Q: The target is an endonuclease/exonuclease/phosphatase domain-containing protein from Hibiscus trionum. What chemical problem does the site pose?

A: It combines strands bearing aromatic and aliphatic side chains with a helical stretch carrying both positive and negative charges. A binder has to cover the greasy surface while finding partners for the polar groups it takes away from water. All structures and binding outcomes discussed here are computed, not measured.

Q: The target sequence is: MRLLSWNVWGLGKPRTVGRLRDFLRDVNPSVVFLIETKLHTDEMMKVRKRCGFPNGVEVGSRGRSGGLCLGWRDGCQISLRSFSVRHIDFMVFDDGSGRGGVALVFIELRRNKIGGHRGTCYDS

The starting binder, a nanobody, is: DVQLQESGGGLVQAGGSLRLSCAASGSTSSIFLMGWWRQAPGKEREFVAHIIKNGSTELADSVKGRFTISIDSAENTLALQMNRLKPEDTAVYYCFAQTSREYWGQGTQVTVSS

The predicted pose of the binder on its target:
Amino acid sequence: MRLLSWNVWGLGKPRTVGRLRDFLRDVNPSVVFLIETKLHTDEMMKVRKRCGFPNGVEVGSRGRSGGLCLGWRDGCQISLRSFSVRHIDFMVFDDGSGRGGVALVFIELRRNKIGGHRGTCYDS
Amino acid sequence: DVQLQESGGGLVQAGGSLRLSCAASGSTSSIFLMGWWRQAPGKEREFVAHIIKNGSTELADSVKGRFTISIDSAENTLALQMNRLKPEDTAVYYCFAQTSREYWGQGTQVTVSS
């Protein structure tokens, strides 16, 4: 199973959505986490489905910034535990491995300019 | 599979209130999110509100301060309290549940008369 986390820097224009679709087709992830979508929840749901992810959860942008989207392909077993304007905490169950699930917390981090560690969790 | 049954729709005057309910049945232990979407005639379906069983919520800007979403996790019953209703709130309201896949109810009509 392949997971991708990606900062899209806004999806307000059709050309940007098209480029995202092409990128996601090439990477072919099973689970995608997008940050800085700058879309409301209903707009992002449409874009997510257009990009080939029939299932997902959206956190709408607040004004001019933010916006999260977690999307996954059919057959992926996903359970959401929590969310905020900056994170989605979810479990992925690998039905082929016999595991009960793997917890993932995807966090939108701006950056650490002072040399602290930046925490982004990926399972791919 | 999950089955969703909405209730509580109807006709109400502007400024009034309605409470929608949605009962989930079937494989309900797999539901991690429930919500409400609405569709007015001639428009696309739009987001209203959703809630996770841990209580985290999001509401559309157009309904903040007027609508409240809640869930009774013991009974898997979702509610939408709609106050200070406006004619613009007139729509079919759909219950929504997310597991690894999405499920939709059949919808309940809400009509707000001026």
């Amino acid at each position: 199973m392949r997971l991708l986390s990606w900062n899209v820097w806004g999806l307000g224009k059709p050309r940007t959505v098209g480029r995202l679709r092409d990128f996601l087709r090439d990477v072919n992830p099973s689970v995608v986490f997008l940050i800085e979508t700058k879309l409301h929840t209903d707009e992002m749901m449409k874009v997510r489905k257009r990009c080939g992810f029939p299932n997902g959860v959206e956190v709408g942008s607040r004004g001019r910034s933010g916006g999260l989207c977690l999307g996954w392909r059919d057959g992926c077993q996903i359970s959401l535990r929590s969310f905020s304007v900056r994170h989605i905490d979810f479990m992925v169950f690998d039905d082929g491995s016999g595991r009960g699930g793997v917890a993932l917390v995807f966090i939108e981090l701006r950056r650490n300019k002072i040399g602290g560690h930046r925490g982004t969790c990926y399972d791919s | 599979d999950v089955q969703l049954q909405e209730s509580g729709g109807g006709l109400v005057q502007a400024g009034g209130s309605l409470r929608l309910s949605c009962a989930a049945s079937g494989s309900t232990s797999s539901i991690f999110l429930m919500g409400w979407w609405r569709q007015a005639p001639g428009k696309e379906r739009e987001f209203v509100a959703h809630i996770i069983k841990n209580g985290s919520t999001e509401l559309a800007d157009s309904v903040k301060g007027r609508f409240t979403i809640s869930i009774d996790s013991a009974e898997n019953t979702l509610a939408l309290q709609m106050n200070r209703l406006k004619p613009e709130d007139t729509a079919v309201y759909y219950c929504f549940a997310q597991t690894s896949r999405e499920y939709w109810g059949q919808g309940t009509q809400v009509t707000v008369s001026s």

Numbering runs sequentially along each chain, not by an antibody scheme. Each candidate is compared with the best design so far, called the reference. Describe the change in predicted affinity resulting from T99M.

A: Predicted affinity holds steady. The binder's Thr99, in CDR3, only grazes target Trp72 and Ile78, and methionine just brushes Trp72. The longer side chain appears to find nothing more to hold, and the starting design remains the reference.

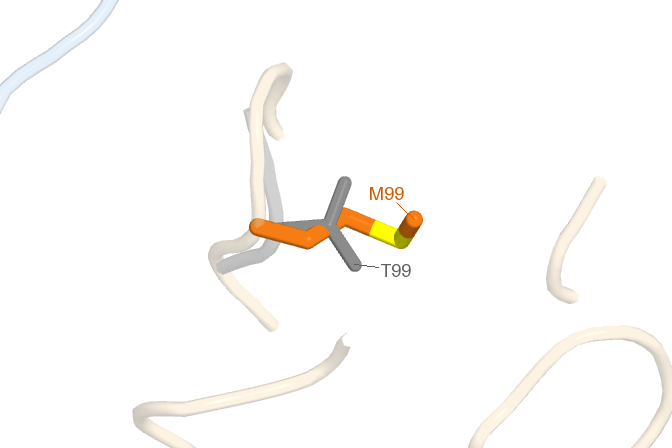
Close-up of T99M, with the old side chain gray and the new one orange; target residues, blue in close-ups, are too distant to be drawn here. Throughout, dashed lines are the polar contacts of just the one model drawn; the discussion ignores those that don't recur across predictions.

Q: Does S56A leave the binder's predicted affinity intact?

A: Yes, it is predicted to be intact. Ser56 in CDR2 rests against target Phe83, and alanine does the same. That suggests a small side chain is enough in this design, with or without a hydroxyl. The edit is not kept.

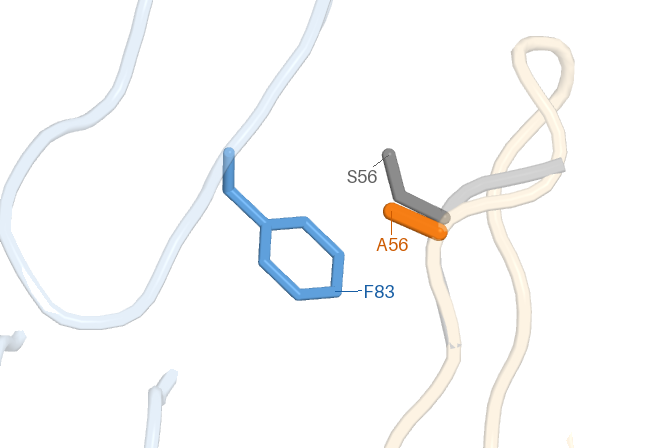
The S56A edit beside target Phe83.

Q: Tell me whether I52K leaves the nanobody binding better or worse than the reference.

A: Far worse, by prediction. Ile52 in CDR2 nestles against target Leu80, Ser82 and Phe83, whereas the lysine candidate cannot be placed reliably on the target. A likely reason is the cost of burying a charge beside leucine and phenylalanine. Ile52 stays.

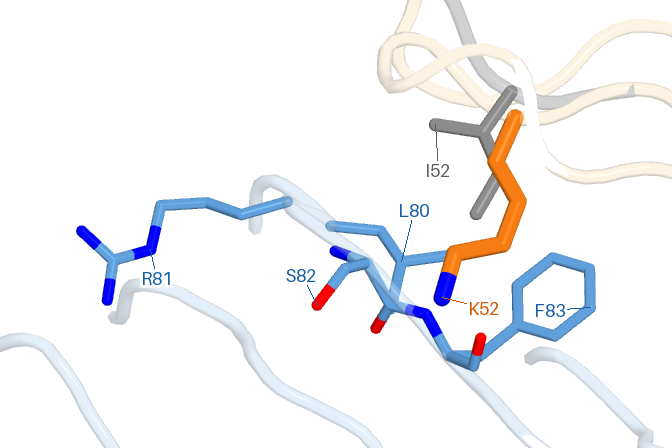
I52K laid onto the earlier design's pose, with target Leu80, Arg81, Ser82 and Phe83.

Q: If S100V went into the binder, would the complex be more or less stable?

A: About equally stable, as modelled. Ser100 in CDR3 hydrogen bonds to target Gln77 and to the backbone of Cys76 and Ile78. Valine gives these up, keeping only the bond from its own backbone to target Trp72, and binder Ile52 loses touch with target Leu80. The hydroxyl's bonds may be worth little more than those it would make with water. The reference is unchanged.

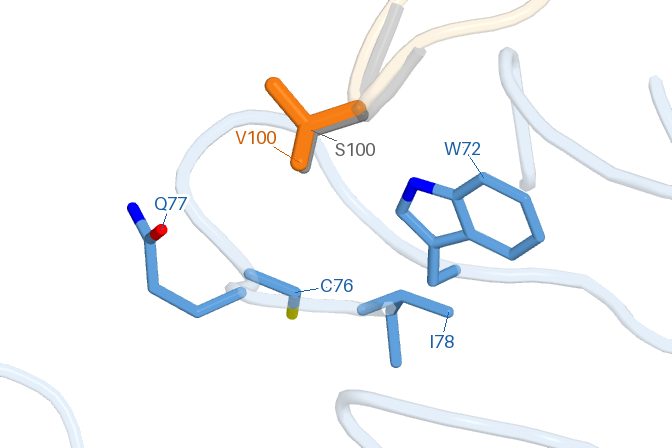
S100V with target Trp72, Cys76, Gln77 and Ile78.

Q: Is binding to the target enhanced by I52Y?

A: No, predicted binding is essentially unaltered. Tyrosine keeps isoleucine's contacts with target Leu80 and Phe83, though not Ser82. Binder Phe32 trades target Ile78 for Val57, and hydrogen bonds to the target backbone at Gly60 and Cys76 disappear. Taken with the lysine result, this suggests that position 52 needs uncharged, hydrophobic bulk more than an exact shape. Isoleucine is retained.

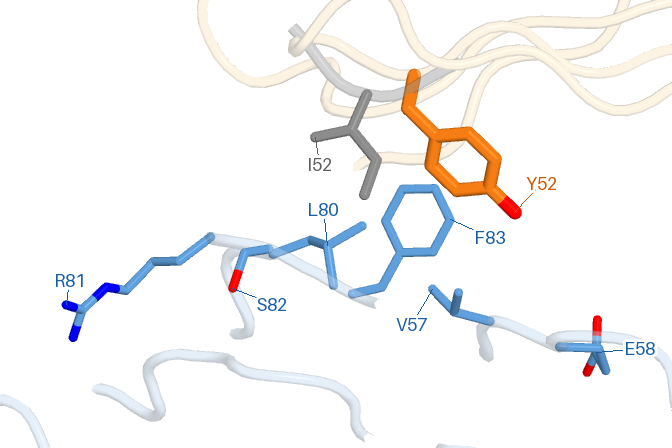
I52Y among target Val57, Glu58, Leu80, Arg81, Ser82 and Phe83.

Q: Does the F32M candidate show enhanced affinity over the reference?

A: Yes, predicted affinity is enhanced. Phe32 in CDR1 lies against target Trp72, Ile78, Ser79 and Leu80, and methionine keeps all but Ser79. Binder Leu33 now reaches target Leu80, while binder His50 and Ser56 gain hydrogen bonds to the backbone of target Glu58 and Phe83, respectively. An unfavorable approach between binder Glu46 and target Asp42 also disappears, although binder Ser100 loses some contact with target Gln77 and Ile78.

Methionine is hydrophobic but flexible, so it may let neighboring residues settle better than a rigid ring does. This candidate becomes the reference.

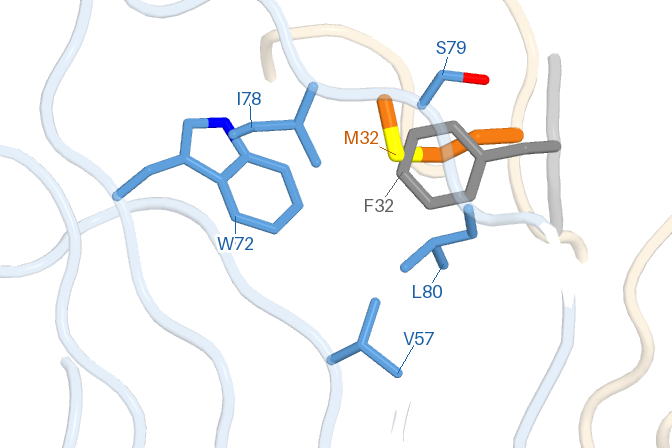
F32M with target Val57, Trp72, Ile78, Ser79 and Leu80.

Q: How does predicted affinity change with the binder edit E58Y?

A: Predicted affinity falls sharply. The binder's Glu58, in CDR2, hydrogen bonds to target Thr41 and the Gly60 backbone while touching Val59. Tyrosine keeps the Gly60 bond and lies against Val59, Gly60 and Phe83, but loses the Thr41 bond. The bonds from binder His50 and Ser56 to the target backbone go too, as does the contact of binder Phe47 with target Asp42. The ring seems to upset a polar network that extra packing cannot replace, so glutamate stays.

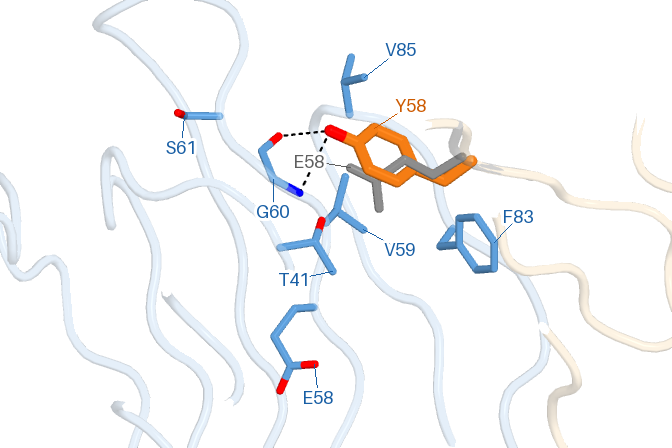
Binder edit E58Y with target Thr41, Glu58, Val59, Gly60, Ser61, Phe83 and Val85.

Q: Does L33D leave affinity intact?

A: No, predicted affinity drops steeply. Leu33 in CDR1 sits against target Val57 and Leu80, and with aspartate no dependable binding arrangement emerges. A carboxylate there would probably have to shed its water with only hydrocarbon for company. The edit is dropped.

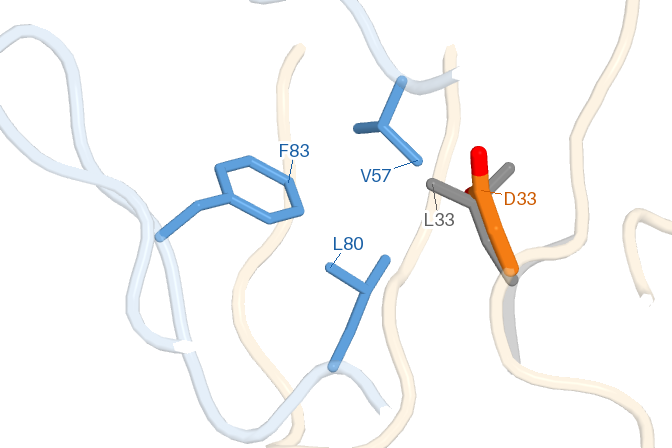
L33D laid onto the earlier design's pose, with target Val57, Leu80 and Phe83.

Q: Does Q98L leave the nanobody binding better or worse than the reference?

A: Neither; predicted binding looks about equal. Gln98 in CDR3 leans on target Trp72, and so does leucine, which suggests that this contact does not need the amide. Elsewhere, binder Met32 gains target Ser79, and binder Glu102 gains a salt bridge to target Arg48. Against that, binder Leu33 loses target Val57, and the binder's Ser100 backbone loses a hydrogen bond to target Asn55. These shifts may cancel, and Gln98 stays.

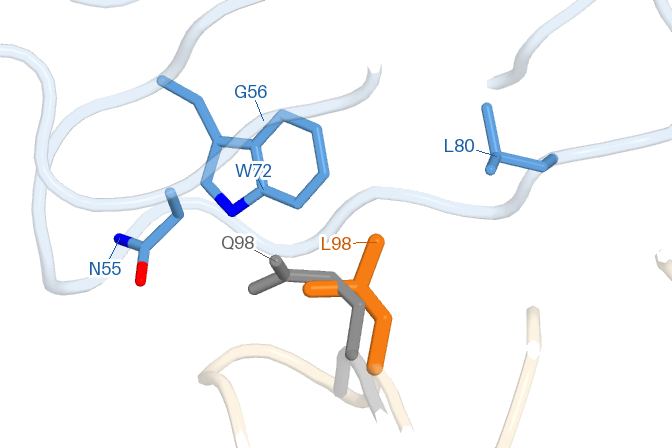
Q98L near target Asn55, Gly56, Trp72 and Leu80.

Q: With T99Y in the binder, would the complex be more or less stable?

A: More stable, according to the prediction. Like threonine, tyrosine only skims target Trp72. Binder Gln98 gains a contact with target Asn55, while the binder's Ser100 backbone loses its hydrogen bond to that residue. These contacts do not really explain the gain, though an effect on the shape of CDR3 is possible. The reference now carries F32M and T99Y.

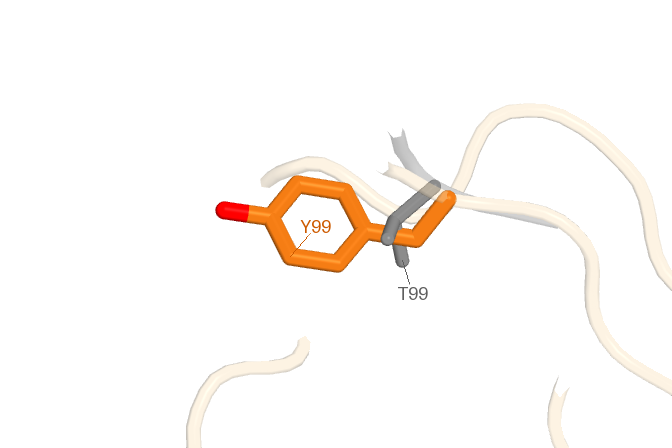
Close-up of T99Y, with no target residue near enough to be drawn.

Q: Is binding enhanced by S56T?

A: No, predicted binding is greatly diminished. In this reference, binder Ser56 touches target Ser82 and Phe83 and hydrogen bonds to the Phe83 backbone. Threonine keeps only the packing against Phe83. Binder His50 also loses its bond to the target's Glu58 backbone, although binder Trp37 gains target Thr41. Since alanine is tolerated, albeit in the starting design, crowding by threonine's extra methyl group is a likelier cause than the loss of serine's bond alone. Serine stays.

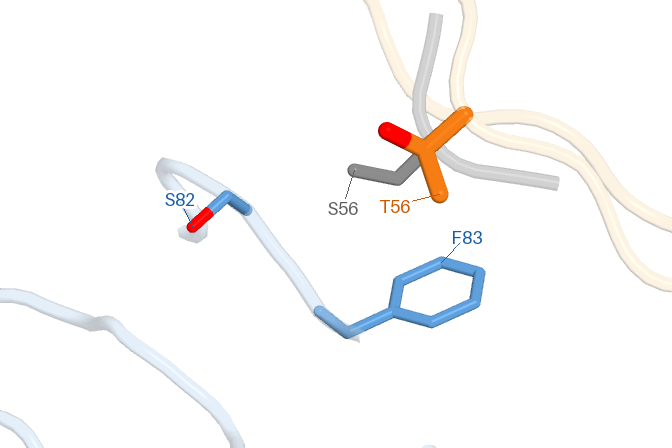
S56T beside target Ser82 and Phe83.

Q: Does E58Y, made now with Tyr99 in place, show enhanced affinity over the reference?

A: No, computed affinity is again much diminished. The binder's Glu58 still engages target Thr41, Val59 and Gly60 in the reference, but this time the tyrosine candidate has no trustworthy placement from which to read contacts. Both results suggest that this polar spot suits a carboxylate better than a bulky phenol. The reference stands.

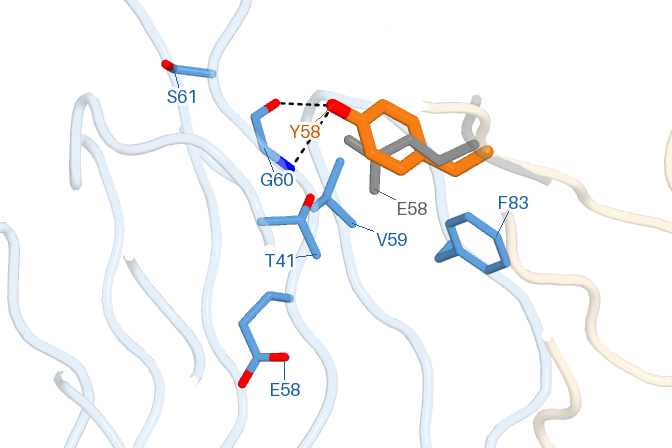
Binder edit E58Y with target Thr41, Glu58, Val59, Gly60, Ser61 and Phe83.

Q: Describe what M32F does to predicted affinity.

A: Predicted affinity falls. The restored phenylalanine touches target Ser79 as well as methionine's partners Trp72, Ile78 and Leu80. Binder Glu58 gains target Phe83, while binder Gln98 loses target Asn55. Touching more residues need not mean fitting better, and methionine's adaptability may be why it comes out ahead with either threonine or tyrosine at binder position 99. Met32 is kept.

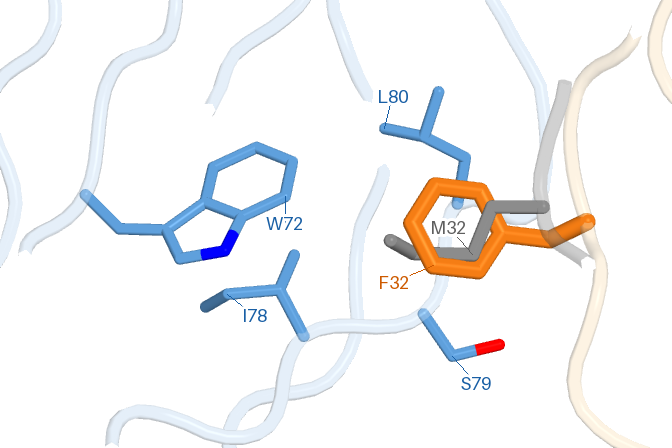
M32F with target Trp72, Ile78, Ser79 and Leu80.

Q: Is affinity left intact by L33A?

A: No, it is expected to drop a long way. Alanine is probably too short to cover target Val57 and Leu80 as the binder's Leu33 does, and the candidate's position on the target becomes uncertain. Alanine adds no charge, so the problem it shares with aspartate appears to be the loss of leucine's hydrophobic bulk. Leu33 stays.

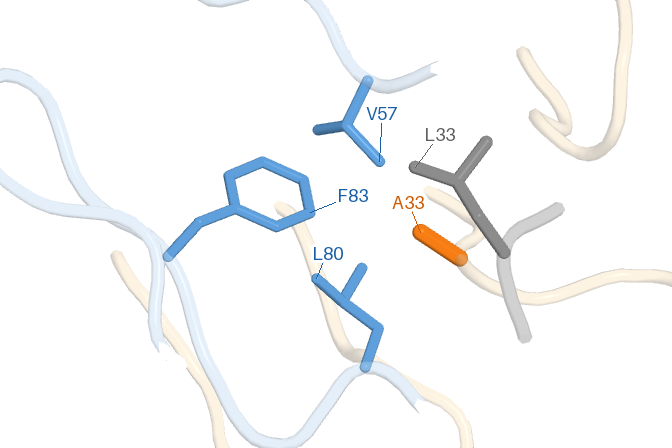
L33A laid onto the earlier design's pose, with target Val57, Leu80 and Phe83.

Q: Tell me whether Y99F binds better or worse than the reference.

A: Neither; modelled binding is about equal. Both rings make only glancing contact with target Trp72. Whatever tyrosine contributes here seems to come from the ring and not the hydroxyl, which also fits the absence of a gain with methionine in the starting design. The reference keeps Tyr99.

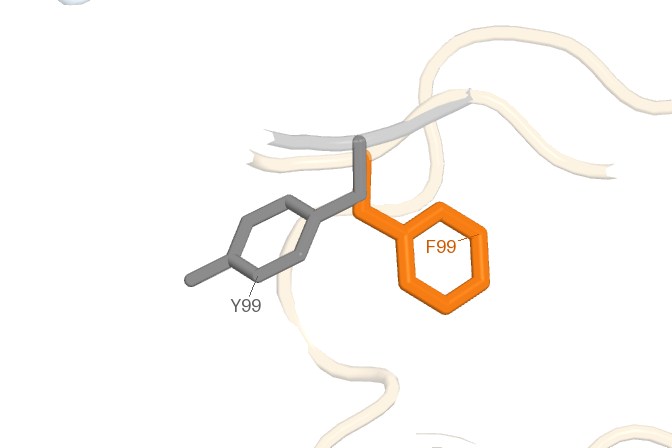
Close-up of Y99F, with no target residue near enough to be drawn.

Q: If N54Q went in, would the complex be more or less stable?

A: About equally stable, by prediction. Asn54 in CDR2 hydrogen bonds to the backbone of target Arg81 and touches Ser82. The longer glutamine rests against Arg81 instead, so that hydrogen bond looks replaceable. The edit is not carried forward.

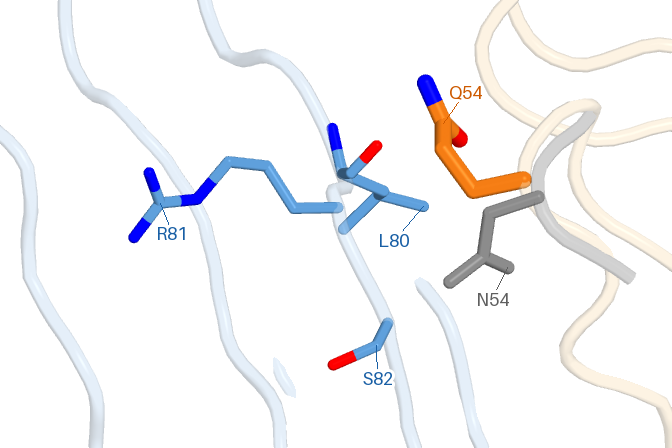
N54Q near target Leu80, Arg81 and Ser82.

Q: Which design comes out best overall?

A: The one carrying F32M and T99Y. It is predicted to bind far better than the starting nanobody, with moderate confidence in the modelled interface.

Its sequence is: DVQLQESGGGLVQAGGSLRLSCAASGSTSSIMLMGWWRQAPGKEREFVAHIIKNGSTELADSVKGRFTISIDSAENTLALQMNRLKPEDTAVYYCFAQYSREYWGQGTQVTVSS

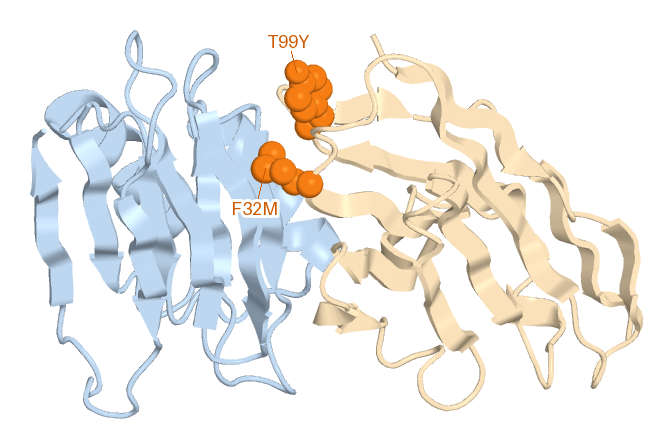
The whole final complex, with the target pale blue, the binder pale orange, and the changed side chains, Met32 and Tyr99, as orange spheres.

Q: What does this target want from a binder?

A: The predictions favor hydrophobic cover for target Val57, Trp72, Ile78, Leu80 and Phe83. On the binder, that means methionine over phenylalanine at position 32, leucine at 33, and a substantial uncharged side chain such as isoleucine or tyrosine at 52. Alongside, they favor a small residue at binder position 56 and glutamate at 58, where it hydrogen bonds to target Thr41 and Gly60. An aromatic ring at binder position 99 is also favored, for reasons the contacts leave unclear.

In the model, binder Trp37, Phe47 and Phe96 cover the target's helical stretch, and binder Glu44 and Glu102 pair with target Lys46 and Lys49, but no edit tests their importance. Binder positions 54, 98 and 100 each tolerate the substitution tried. What the predictions disfavor most is burying a charge at 33 or 52, shrinking the side chain at 33, adding a branch at 56, or replacing the glutamate at 58 with a bulky ring.